# An antibody Fv against the exodeoxyribonuclease 7 small subunit

The target is the bacterial exodeoxyribonuclease 7 small subunit.

Target sequence: MAESDANADIASMSFEQALQELEKIVESLEQGNVELEKSIGYYERGEKLRDHCQKLLGAAEAKVEKIRLNADGKPAGTEPLDPE

Starting Fv, numbered sequentially along each chain: VH: EVQLVESGGGLVQPGGSLRLSCAASGFSFSISYMNWVRQAPGKGLEWVGEIELPARSYTTHYAESVKGRFTISRDDSKNSLYLQMNSLKTEDTAVYYCARKLPFWMLLSNNPNYEDPWGQGTTVTVSS VL: DIVMTQTPLSLSVTPGQPASISCKSSQSLVFFLGINLLNWVLQKPGQSPQRLIYEASNRDSGVPDRFSGSGSGTDFTLKISRVEAEDVGVYYCMQSLSLLTFGQGTKLEIK

Here is the predicted structure of the unmutated complex.
Amino acid sequence: MAESDANADIASMSFEQALQELEKIVESLEQGNVELEKSIGYYERGEKLRDHCQKLLGAAEAKVEKIRLNADGKPAGTEPLDPE
Amino acid sequence: EVQLVESGGGLVQPGGSLRLSCAASGFSFSISYMNWVRQAPGKGLEWVGEIELPARSYTTHYAESVKGRFTISRDDSKNSLYLQMNSLKTEDTAVYYCARKLPFWMLLSNNPNYEDPWGQGTTVTVSS
Amino acid sequence: DIVMTQTPLSLSVTPGQPASISCKSSQSLVFFLGINLLNWVLQKPGQSPQRLIYEASNRDSGVPDRFSGSGSGTDFTLKISRVEAEDVGVYYCMQSLSLLTFGQGTKLEIK
């Protein structure tokens, strides 16, 4: 096995962890003159980190919407907010 | 420090061809979406097309007015963007600019020196 | 395609008076972490376009603080608190959420 999935760790990251990793990738790419193969890898990881952040953010928004509906006085089955 | 320099414009007859170039510097070209934008005399800014980056297989998109006549390409080893224009029409007369678009997560940097300048453009005149 | 609609298309302003330009998009421009992918661009007479405002409200380097951008989602505004002679030109809003599209432009003149 010459290579593993270098991005397999992303699925287990918290939102804060993924955002920090994404900021590191931005910093690396801002240096300019990044070699093409490295830039492809950074782009692919950046996109996956973005997607992961987006997924986690979407889930949080859905739970906030359920809480808002309950706060509007409508009877609803309130679901506990799950930790990531 | 970000620079975009367009070249290759000129006078051409209808039905002719012309190839524009854009030399880029000061940023990571290979993770940038690159665009052509034009401005006809006395008119507003009009998007012409986009070429995606190497990780997205150089996929291209075109405005309907230029589909089938214009081809965008790039050479990441030379930090260069190209626009091949064929079957030119008088309506294609414009100043042509190149422009970059970064992946949205590149905008997370709170860098006060962030720049996205426009070049001077290159003029294409199509007339009989 | 995301359609960008500017109003007004032309402004004539007495020096020292405020100006306001509206830009509306056919789709929300809010993306990742609440970022609005809306830029304001100025083209002065005889010059290339130059970016003034990015992400709806951030002034570019060297842009005077009399320029301010605001808005979110589909409704955006560029304000100039005190118009000066050097502000003449055509102002465009531009979105970068999808394939780039521009408003029609607003021509600012001094009367």
């Amino acid at each position: 096995m010459a290579e593993s999935d270098a991005n397999a760790d992303i699925a287990s990251m918290s939102f804060e962890q993924a955002l920090q990793e994404l900021e590191k990738i931005v910093e690396s790419l801002e240096q300019g003159n990044v070699e093409l193969e490295k830039s492809i890898g950074y782009y692919e990881r950046g996109e996956k980190l973005r997607d992961h952040c987006q997924k986690l953010l979407g889930a949080a928004e859905a739970k906030v919407e359920k809480i808002r509906l309950n706060a509007d006085g409508k009877p609803a089955g309130t679901e506990p907010l799950d930790p990531e | 420090e970000v620079q975009l320099v367009e070249s290759g414009g000129g006078l051409v007859q209808p039905g002719g061809s012309l190839r524009l170039s854009c030399a880029a510097s000061g940023f990571s070209f290979s993770i940038s979406y690159m665009n052509w934008v034009r401005q006809a005399p006395g008119k507003g800014l009009e998007w012409v097309g986009e070429i995606e980056l190497p990780a997205r297989s150089y996929t291209t998109h075109y405005a309907e007015s230029v589909k089938g006549r214009f081809t965008i390409s790039r050479d990441d080893s030379k930090n260069s963007l190209y626009l091949q224009m064929n079957s030119l029409k008088t309506e294609d007369t414009a100043v042509y600019y190149c422009a970059r678009k970064l992946p949205f997560w590149m905008l997370l940097s709170n860098n006060p020196n962030y720049e996205d300048p426009w070049g001077q453009g290159t003029t294409v005149t199509v007339s009989s | 395609d995301i359609v960008m609609t500017q109003t007004p298309l032309s402004l004539s302003v007495t020096p020292g008076q405020p100006a306001s330009i509206s830009c509306k998009s056919s789709q929300s421009l809010v993306f990742f972490l609440g970022i609005n992918l809306l830029n304001w661009v100025l083209q002065k007479p005889g010059q290339s376009p130059q970016r003034l405002i990015y992400e709806a409200s951030n002034r570019d380097s060297g842009v005077p603080d009399r320029f301010s951008g605001s808005g979110s989602g589909t409704d955006f505004t560029l304000k100039i608190s005190r118009v000066e002679a050097e502000d003449v030109g055509v102002y465009y809003c531009m979105q970068s959420l999808s394939l780039l599209t521009f408003g029609q432009g607003t021509k600012l003149e001094i009367k």

Every structure and binding outcome described here comes from prediction, not from experiment.

## The heavy-chain loops and the target helices

The first mutant combines heavy R56I with heavy W105L, and given this pair, predicted binding to the target drops. In the starting design, heavy Arg56 in CDR-H2 rests against target Tyr43. Heavy Trp105 in CDR-H3 reaches much further, lying among target Leu22, Ile25, Val26, Leu29, Tyr43, Gly46 and Arg50 and forming a hydrogen bond to Glu47.

The mutant cannot be placed reliably on the target, so its contacts are unknown. Leucine has neither the broad ring nor the NH donor of tryptophan, which could explain the loss, but the two substitutions cannot be judged separately. The starting design remains the parent, the best design so far and the one from which the next mutant is made.

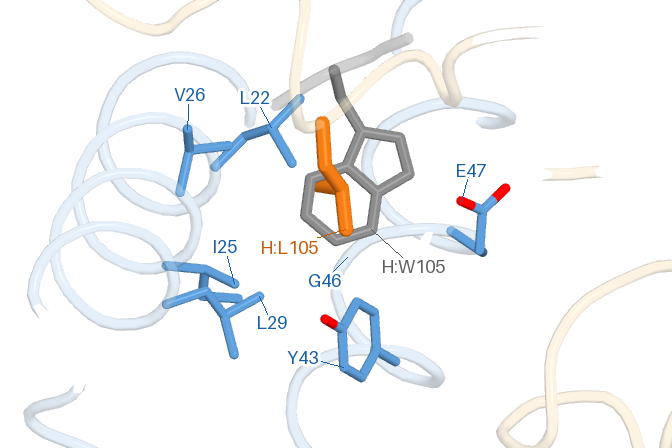
Heavy W105L is shown among target Leu22, Ile25, Tyr43 and Glu47, with the old side chain in gray, the new one in orange and target residues in blue. Here and below, any dashes link polar atoms that lie close in one sampled model; the text follows the consensus of the predictions, so the two can differ.

After heavy N110S and P112Y, both in CDR-H3, modelled binding improves. Neither heavy Asn110 nor Pro112 has a steady contact with the target. In the mutant, heavy Ser110 forms hydrogen bonds to target Glu23 through both backbone and side chain, and heavy Tyr112 lies against target Val26.

Their neighbors adjust as well. Heavy Ser109 trades its hydrogen bond to target Glu30 for one to Glu23 and also meets Val26, heavy Leu108 reaches target Leu19, and heavy Trp105 leaves target Leu29. Hydroxyls and backbone amides are good partners for a carboxylate, so the gain may come from the network around Glu23, from the added cover over Val26, or from both. Both substitutions pass into the new parent.

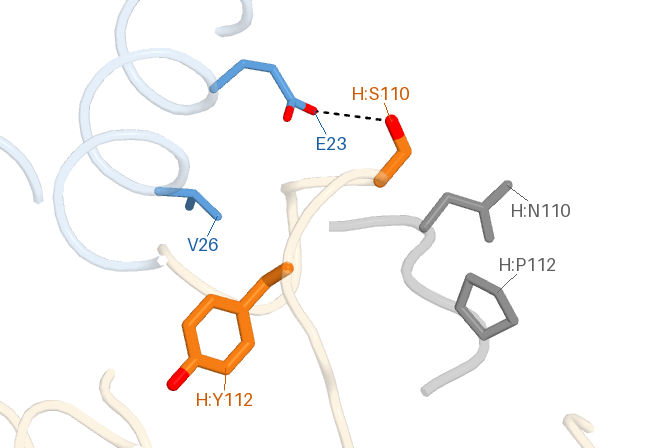
Heavy N110S and P112Y are shown with target Glu23 and Val26.

## Around target Tyr43 and Leu29

For the mutant carrying heavy L53Y and A55V, predicted affinity is far lower than the parent's. In the parent, heavy Leu53 touches target Tyr43, while heavy Ala55 fits against Ile40 and Tyr43 of the same target helix. No dependable bound structure emerges for the mutant. Both substitutions add bulk to CDR-H2, suggesting that the loop lies too close to the helix to accept it, although either one could be responsible. Neither is kept.

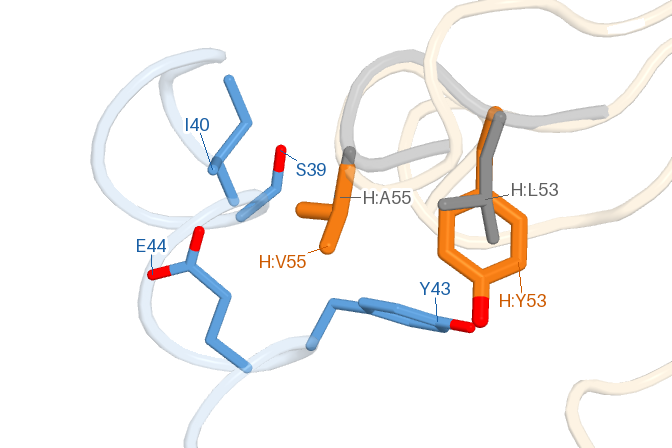
Heavy L53Y and A55V are overlaid on the parent's pose beside target Ser39, Ile40, Tyr43 and Glu44.

Introducing heavy I31V is expected to leave binding intact. Heavy Ile31 in CDR-H1 contacts target Leu29 and Tyr43, whereas valine contacts Leu29 and Ser39. Heavy Met106 also loses touch with target Leu29. Valine is one carbon smaller but still branched and nonpolar, which appears sufficient here. With no advantage to the mutant, the parent retains isoleucine.

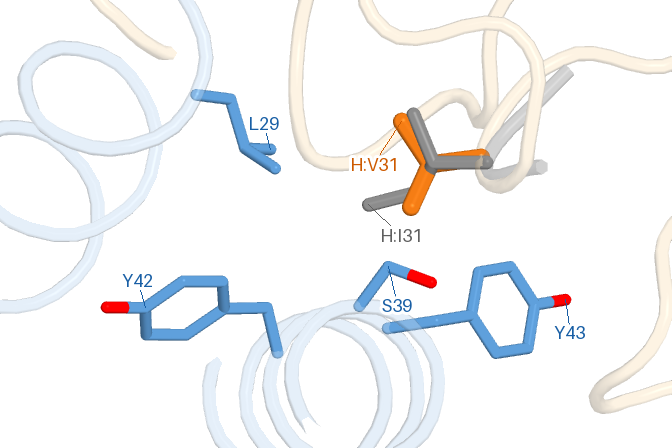
Heavy I31V is shown with target Leu29, Ser39, Tyr42 and Tyr43.

Given heavy W105K together with light L33K, computed binding drops steeply. The parent's heavy Trp105 lies between target Leu22 and Ile25 on one helix and Tyr43, Gly46, Glu47 and Arg50 on another. Light Leu33 meets target Phe15 and Leu57. The model of the mutant is too uncertain to locate either lysine.

Each substitution brings a charge to a largely nonpolar site, and stripping water from a charged group is costly. That is a plausible cause, as is the loss of the tryptophan ring, but the share of each substitution is unresolved. The parent is unchanged.

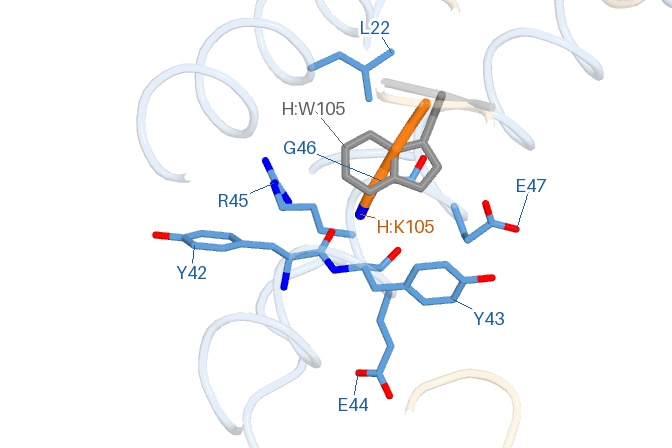
Heavy W105K is overlaid on the parent's pose near target Leu22, Tyr42, Tyr43, Gly46 and Glu47.

After heavy S28D alone, predicted binding deteriorates sharply. Heavy Ser28 in CDR-H1 sits against target Leu29 and forms a hydrogen bond to its backbone. With aspartate there, the Fv has no convincing placement. A serine hydroxyl can donate a hydrogen bond to a backbone carbonyl, whereas a carboxylate cannot and would tend to repel it. A larger, charged group is probably unwelcome so near the target backbone, and serine stays.

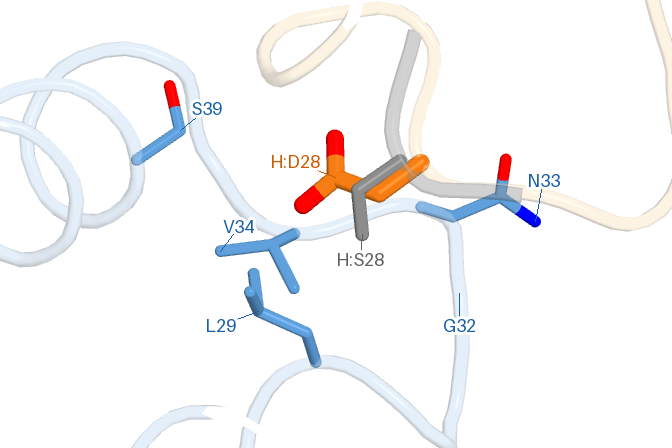
Heavy S28D is overlaid on the parent's pose near target Leu29, Gly32, Asn33, Val34 and Ser39.

## CDR-L1 and CDR-H3

For the light F31Y mutant, modelled affinity is higher than the parent's. Light Phe31 leans on target Arg50. Tyrosine preserves that contact and adds a hydrogen bond to the same arginine. Since the side chains differ only by a hydroxyl, the likely explanation is that a polar interaction is gained at no cost to ring packing. This mutant becomes the parent.

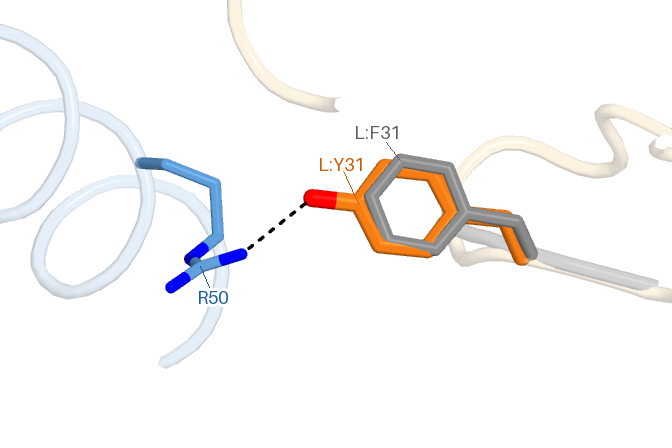
Light F31Y is shown beside target Arg50.

Introducing heavy M106A is predicted to lower binding. Heavy Met106 spans target Val26 and Leu29, but alanine only grazes Val26. Elsewhere, heavy Ile31 shifts from target Tyr43 to Ser39, and heavy Trp105 loses a contact with target Tyr42. The long, flexible methionine seems to cover a nonpolar patch that a methyl group can scarcely reach, and it may also steady the surrounding packing. The substitution is not carried forward.

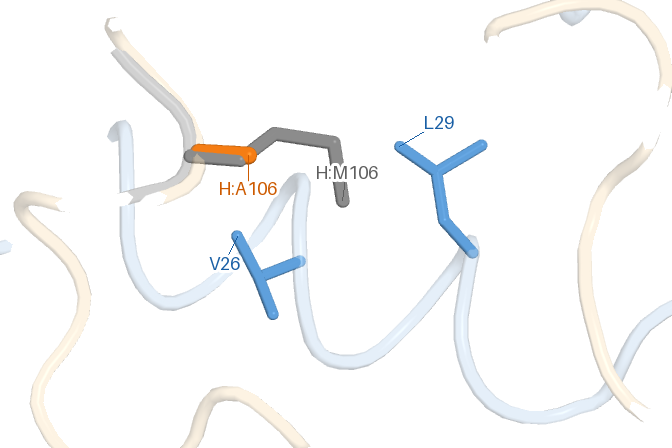
Heavy M106A is shown with target Val26 and Leu29.

Given heavy W105I as the only substitution, computed binding falls a long way. In this parent, heavy Trp105 contacts target Leu22, Ile25, Tyr42, Tyr43, Gly46, Glu47 and Arg50, with a hydrogen bond to Glu47. The isoleucine mutant yields no trustworthy complex.

This mutant isolates a position that the leucine and lysine mutants change only in combination. Isoleucine is strongly hydrophobic, so hydrophobicity alone is evidently not enough. All three results fit a need for a large, flat ring that bridges the two helices, and the parent keeps its tryptophan.

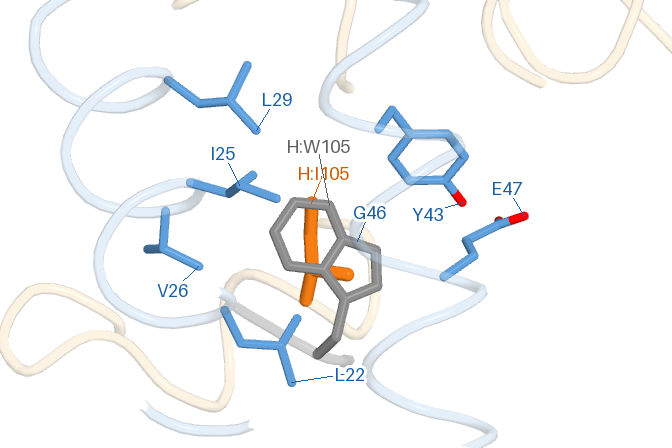
Heavy W105I is shown among target Leu22, Ile25, Tyr43, Gly46 and Glu47.

After heavy S110E and light F32S, predicted binding remains comparable. Heavy Glu110 loses the side-chain hydrogen bond that serine makes to target Glu23 but retains the backbone one. Light Phe32 lies against target Cys53, Gln54 and Leu57, whereas serine merely brushes Arg50 and Gln54.

These losses might be expected to weaken binding. However, heavy Phe104 now meets target Arg50 and heavy Tyr112 meets target Glu30, which may compensate. The paired result does not establish that either substitution is neutral alone, and neither is adopted.

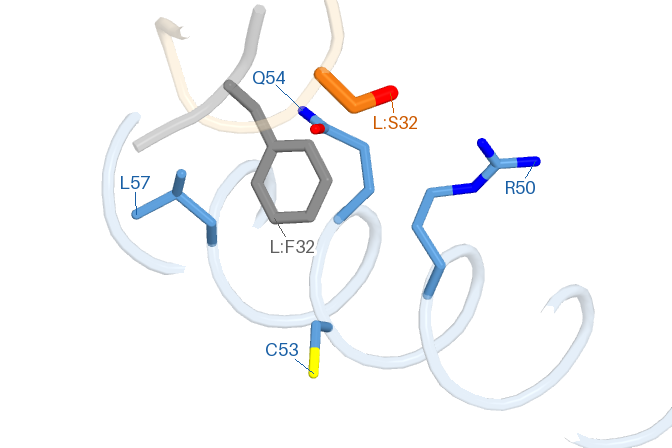
Light F32S is shown with target Arg50, Cys53, Gln54 and Leu57.

## CDR-H2 and the flanks of the interface

For the heavy A55F mutant, expected affinity is far below the parent's. The methyl group of heavy Ala55 nestles against target Ile40 and Tyr43, and no reliable arrangement is found with a phenyl ring added. Crowding is the simplest inference. It also fits the earlier mutant containing A55V, although valine is not tested alone. Alanine is retained.

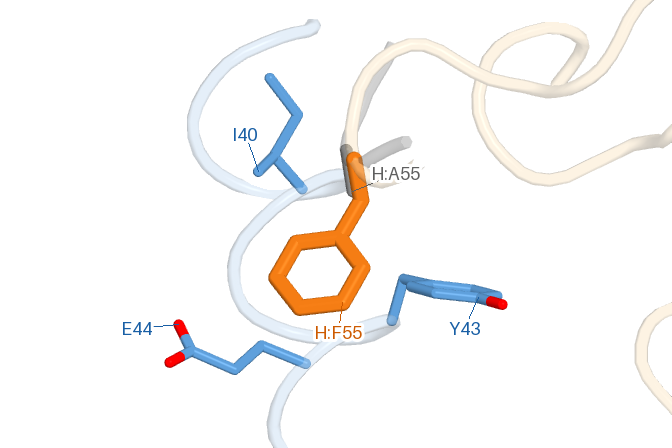
Heavy A55F is shown beside target Ile40, Tyr43 and Glu44.

Introducing light L33V leaves modelled binding about where it is. Light Leu33 contacts target Phe15, while the shorter valine makes only a glancing contact with target Leu57. The leucine's contact therefore seems to contribute little, at least when another nonpolar residue takes its place. The parent stays the same.

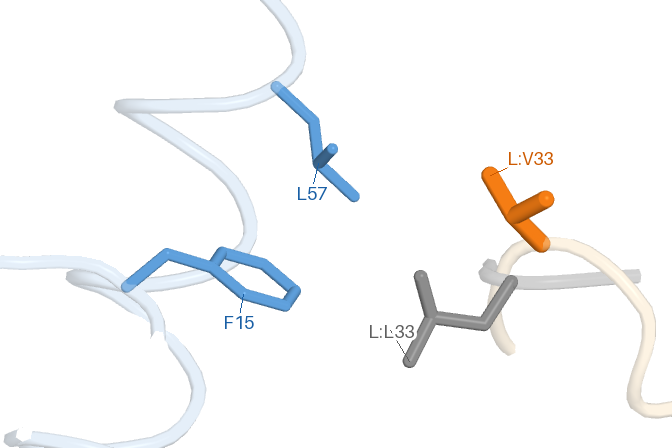
Light L33V is shown with target Phe15 and Leu57.

Given heavy L53P, predicted binding rises. Leucine and proline both rest on target Tyr43, so the direct contact does not explain the gain. Nearby, heavy Tyr33 gains packing against that tyrosine and heavy Ile31 reaches target Ser39, while heavy Met106 loses target Leu29.

Proline is compact and restricts the backbone. Next to heavy Pro54, it may hold CDR-H2 in a shape that lets CDR-H1 settle closer to the helix. A preference for compactness would also agree with the poor result of the mutant containing L53Y. The proline mutant becomes the parent.

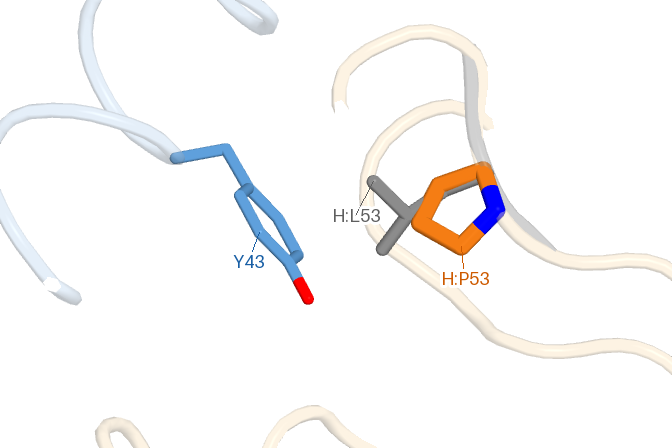
Heavy L53P is shown against target Tyr43.

After light F32R, computed binding deteriorates. In this parent, light Phe32 occupies a mostly nonpolar patch formed by target Phe15, Cys53, Gln54 and Leu57. Arginine instead lies along target Arg50 and Gln54 and forms a salt bridge with Asp51, while light Leu33 picks up target Leu57.

The salt bridge comes at the price of a positive charge close to target Arg50. Because the mutant containing light F32S also gives up the ring without a predicted penalty, charge repulsion is a likelier cause than lost packing alone, though that comparison involves a second substitution. Phenylalanine stays.

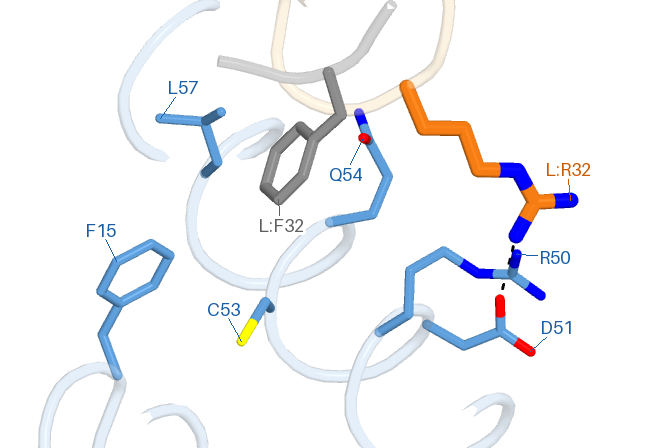
Light F32R is shown with target Phe15, Arg50, Asp51, Cys53, Gln54 and Leu57.

For heavy I31V, now made in the parent containing heavy Pro53 and light Tyr31, predicted affinity is similar to the parent's. Isoleucine and valine both contact target Leu29, Ser39 and Tyr43. The hydrogen bond from heavy Ser28 to the backbone of target Leu29 disappears without evident cost. This suggests that the penalty for heavy S28D owes more to the aspartate itself than to a missing hydrogen bond. The valine is not carried forward.

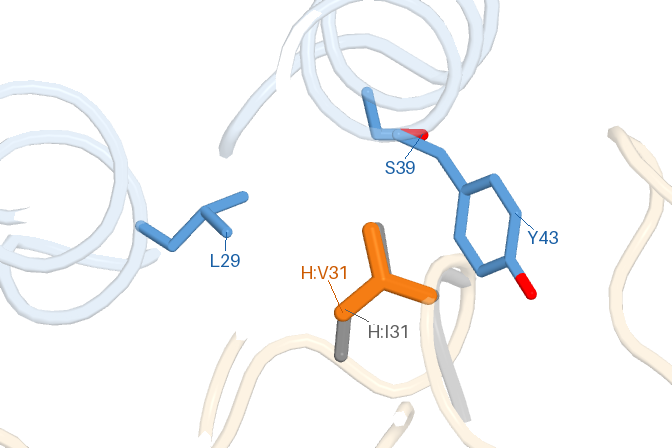
Heavy I31V is shown with target Leu29, Ser39 and Tyr43.

## The whole interface

The best design of the series carries heavy L53P, N110S and P112Y together with light F31Y. It is predicted to bind far better than the starting Fv, and its interface is modelled with moderate confidence.

Final Fv: VH: EVQLVESGGGLVQPGGSLRLSCAASGFSFSISYMNWVRQAPGKGLEWVGEIEPPARSYTTHYAESVKGRFTISRDDSKNSLYLQMNSLKTEDTAVYYCARKLPFWMLLSSNYNYEDPWGQGTTVTVSS VL: DIVMTQTPLSLSVTPGQPASISCKSSQSLVYFLGINLLNWVLQKPGQSPQRLIYEASNRDSGVPDRFSGSGSGTDFTLKISRVEAEDVGVYYCMQSLSLLTFGQGTKLEIK

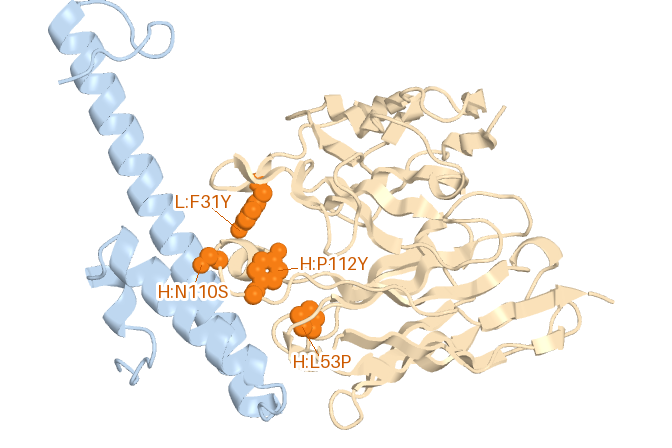
The final complex is shown with the target in pale blue, the Fv in pale orange and the side chains that differ from the start as orange spheres.

The predictions favor an interface built around tryptophan at heavy 105, bridging the target helices that bear Leu22 and Tyr43, with a long nonpolar side chain such as methionine at heavy 106 covering target Val26. Against target Ile40 and Tyr43, they favor a compact CDR-H2, with proline at heavy 53 and alanine at heavy 55. Heavy 28 suits a small, neutral serine, while heavy 31 and light 33 each tolerate shortening to valine.

Around this core, the favored polar groups pair with target charges: tyrosine at light 31 with Arg50, and serines at heavy 109 and 110 with Glu23. The benefit of heavy Ser110 is seen only together with heavy Tyr112, which has no steady target contact in the final model.

The predictions argue against replacing heavy Trp105, trimming heavy Met106 to alanine, adding bulk at heavy 55, placing a negative charge at heavy 28, or placing a positive charge at light 32 beside target Arg50, even where it brings a salt bridge.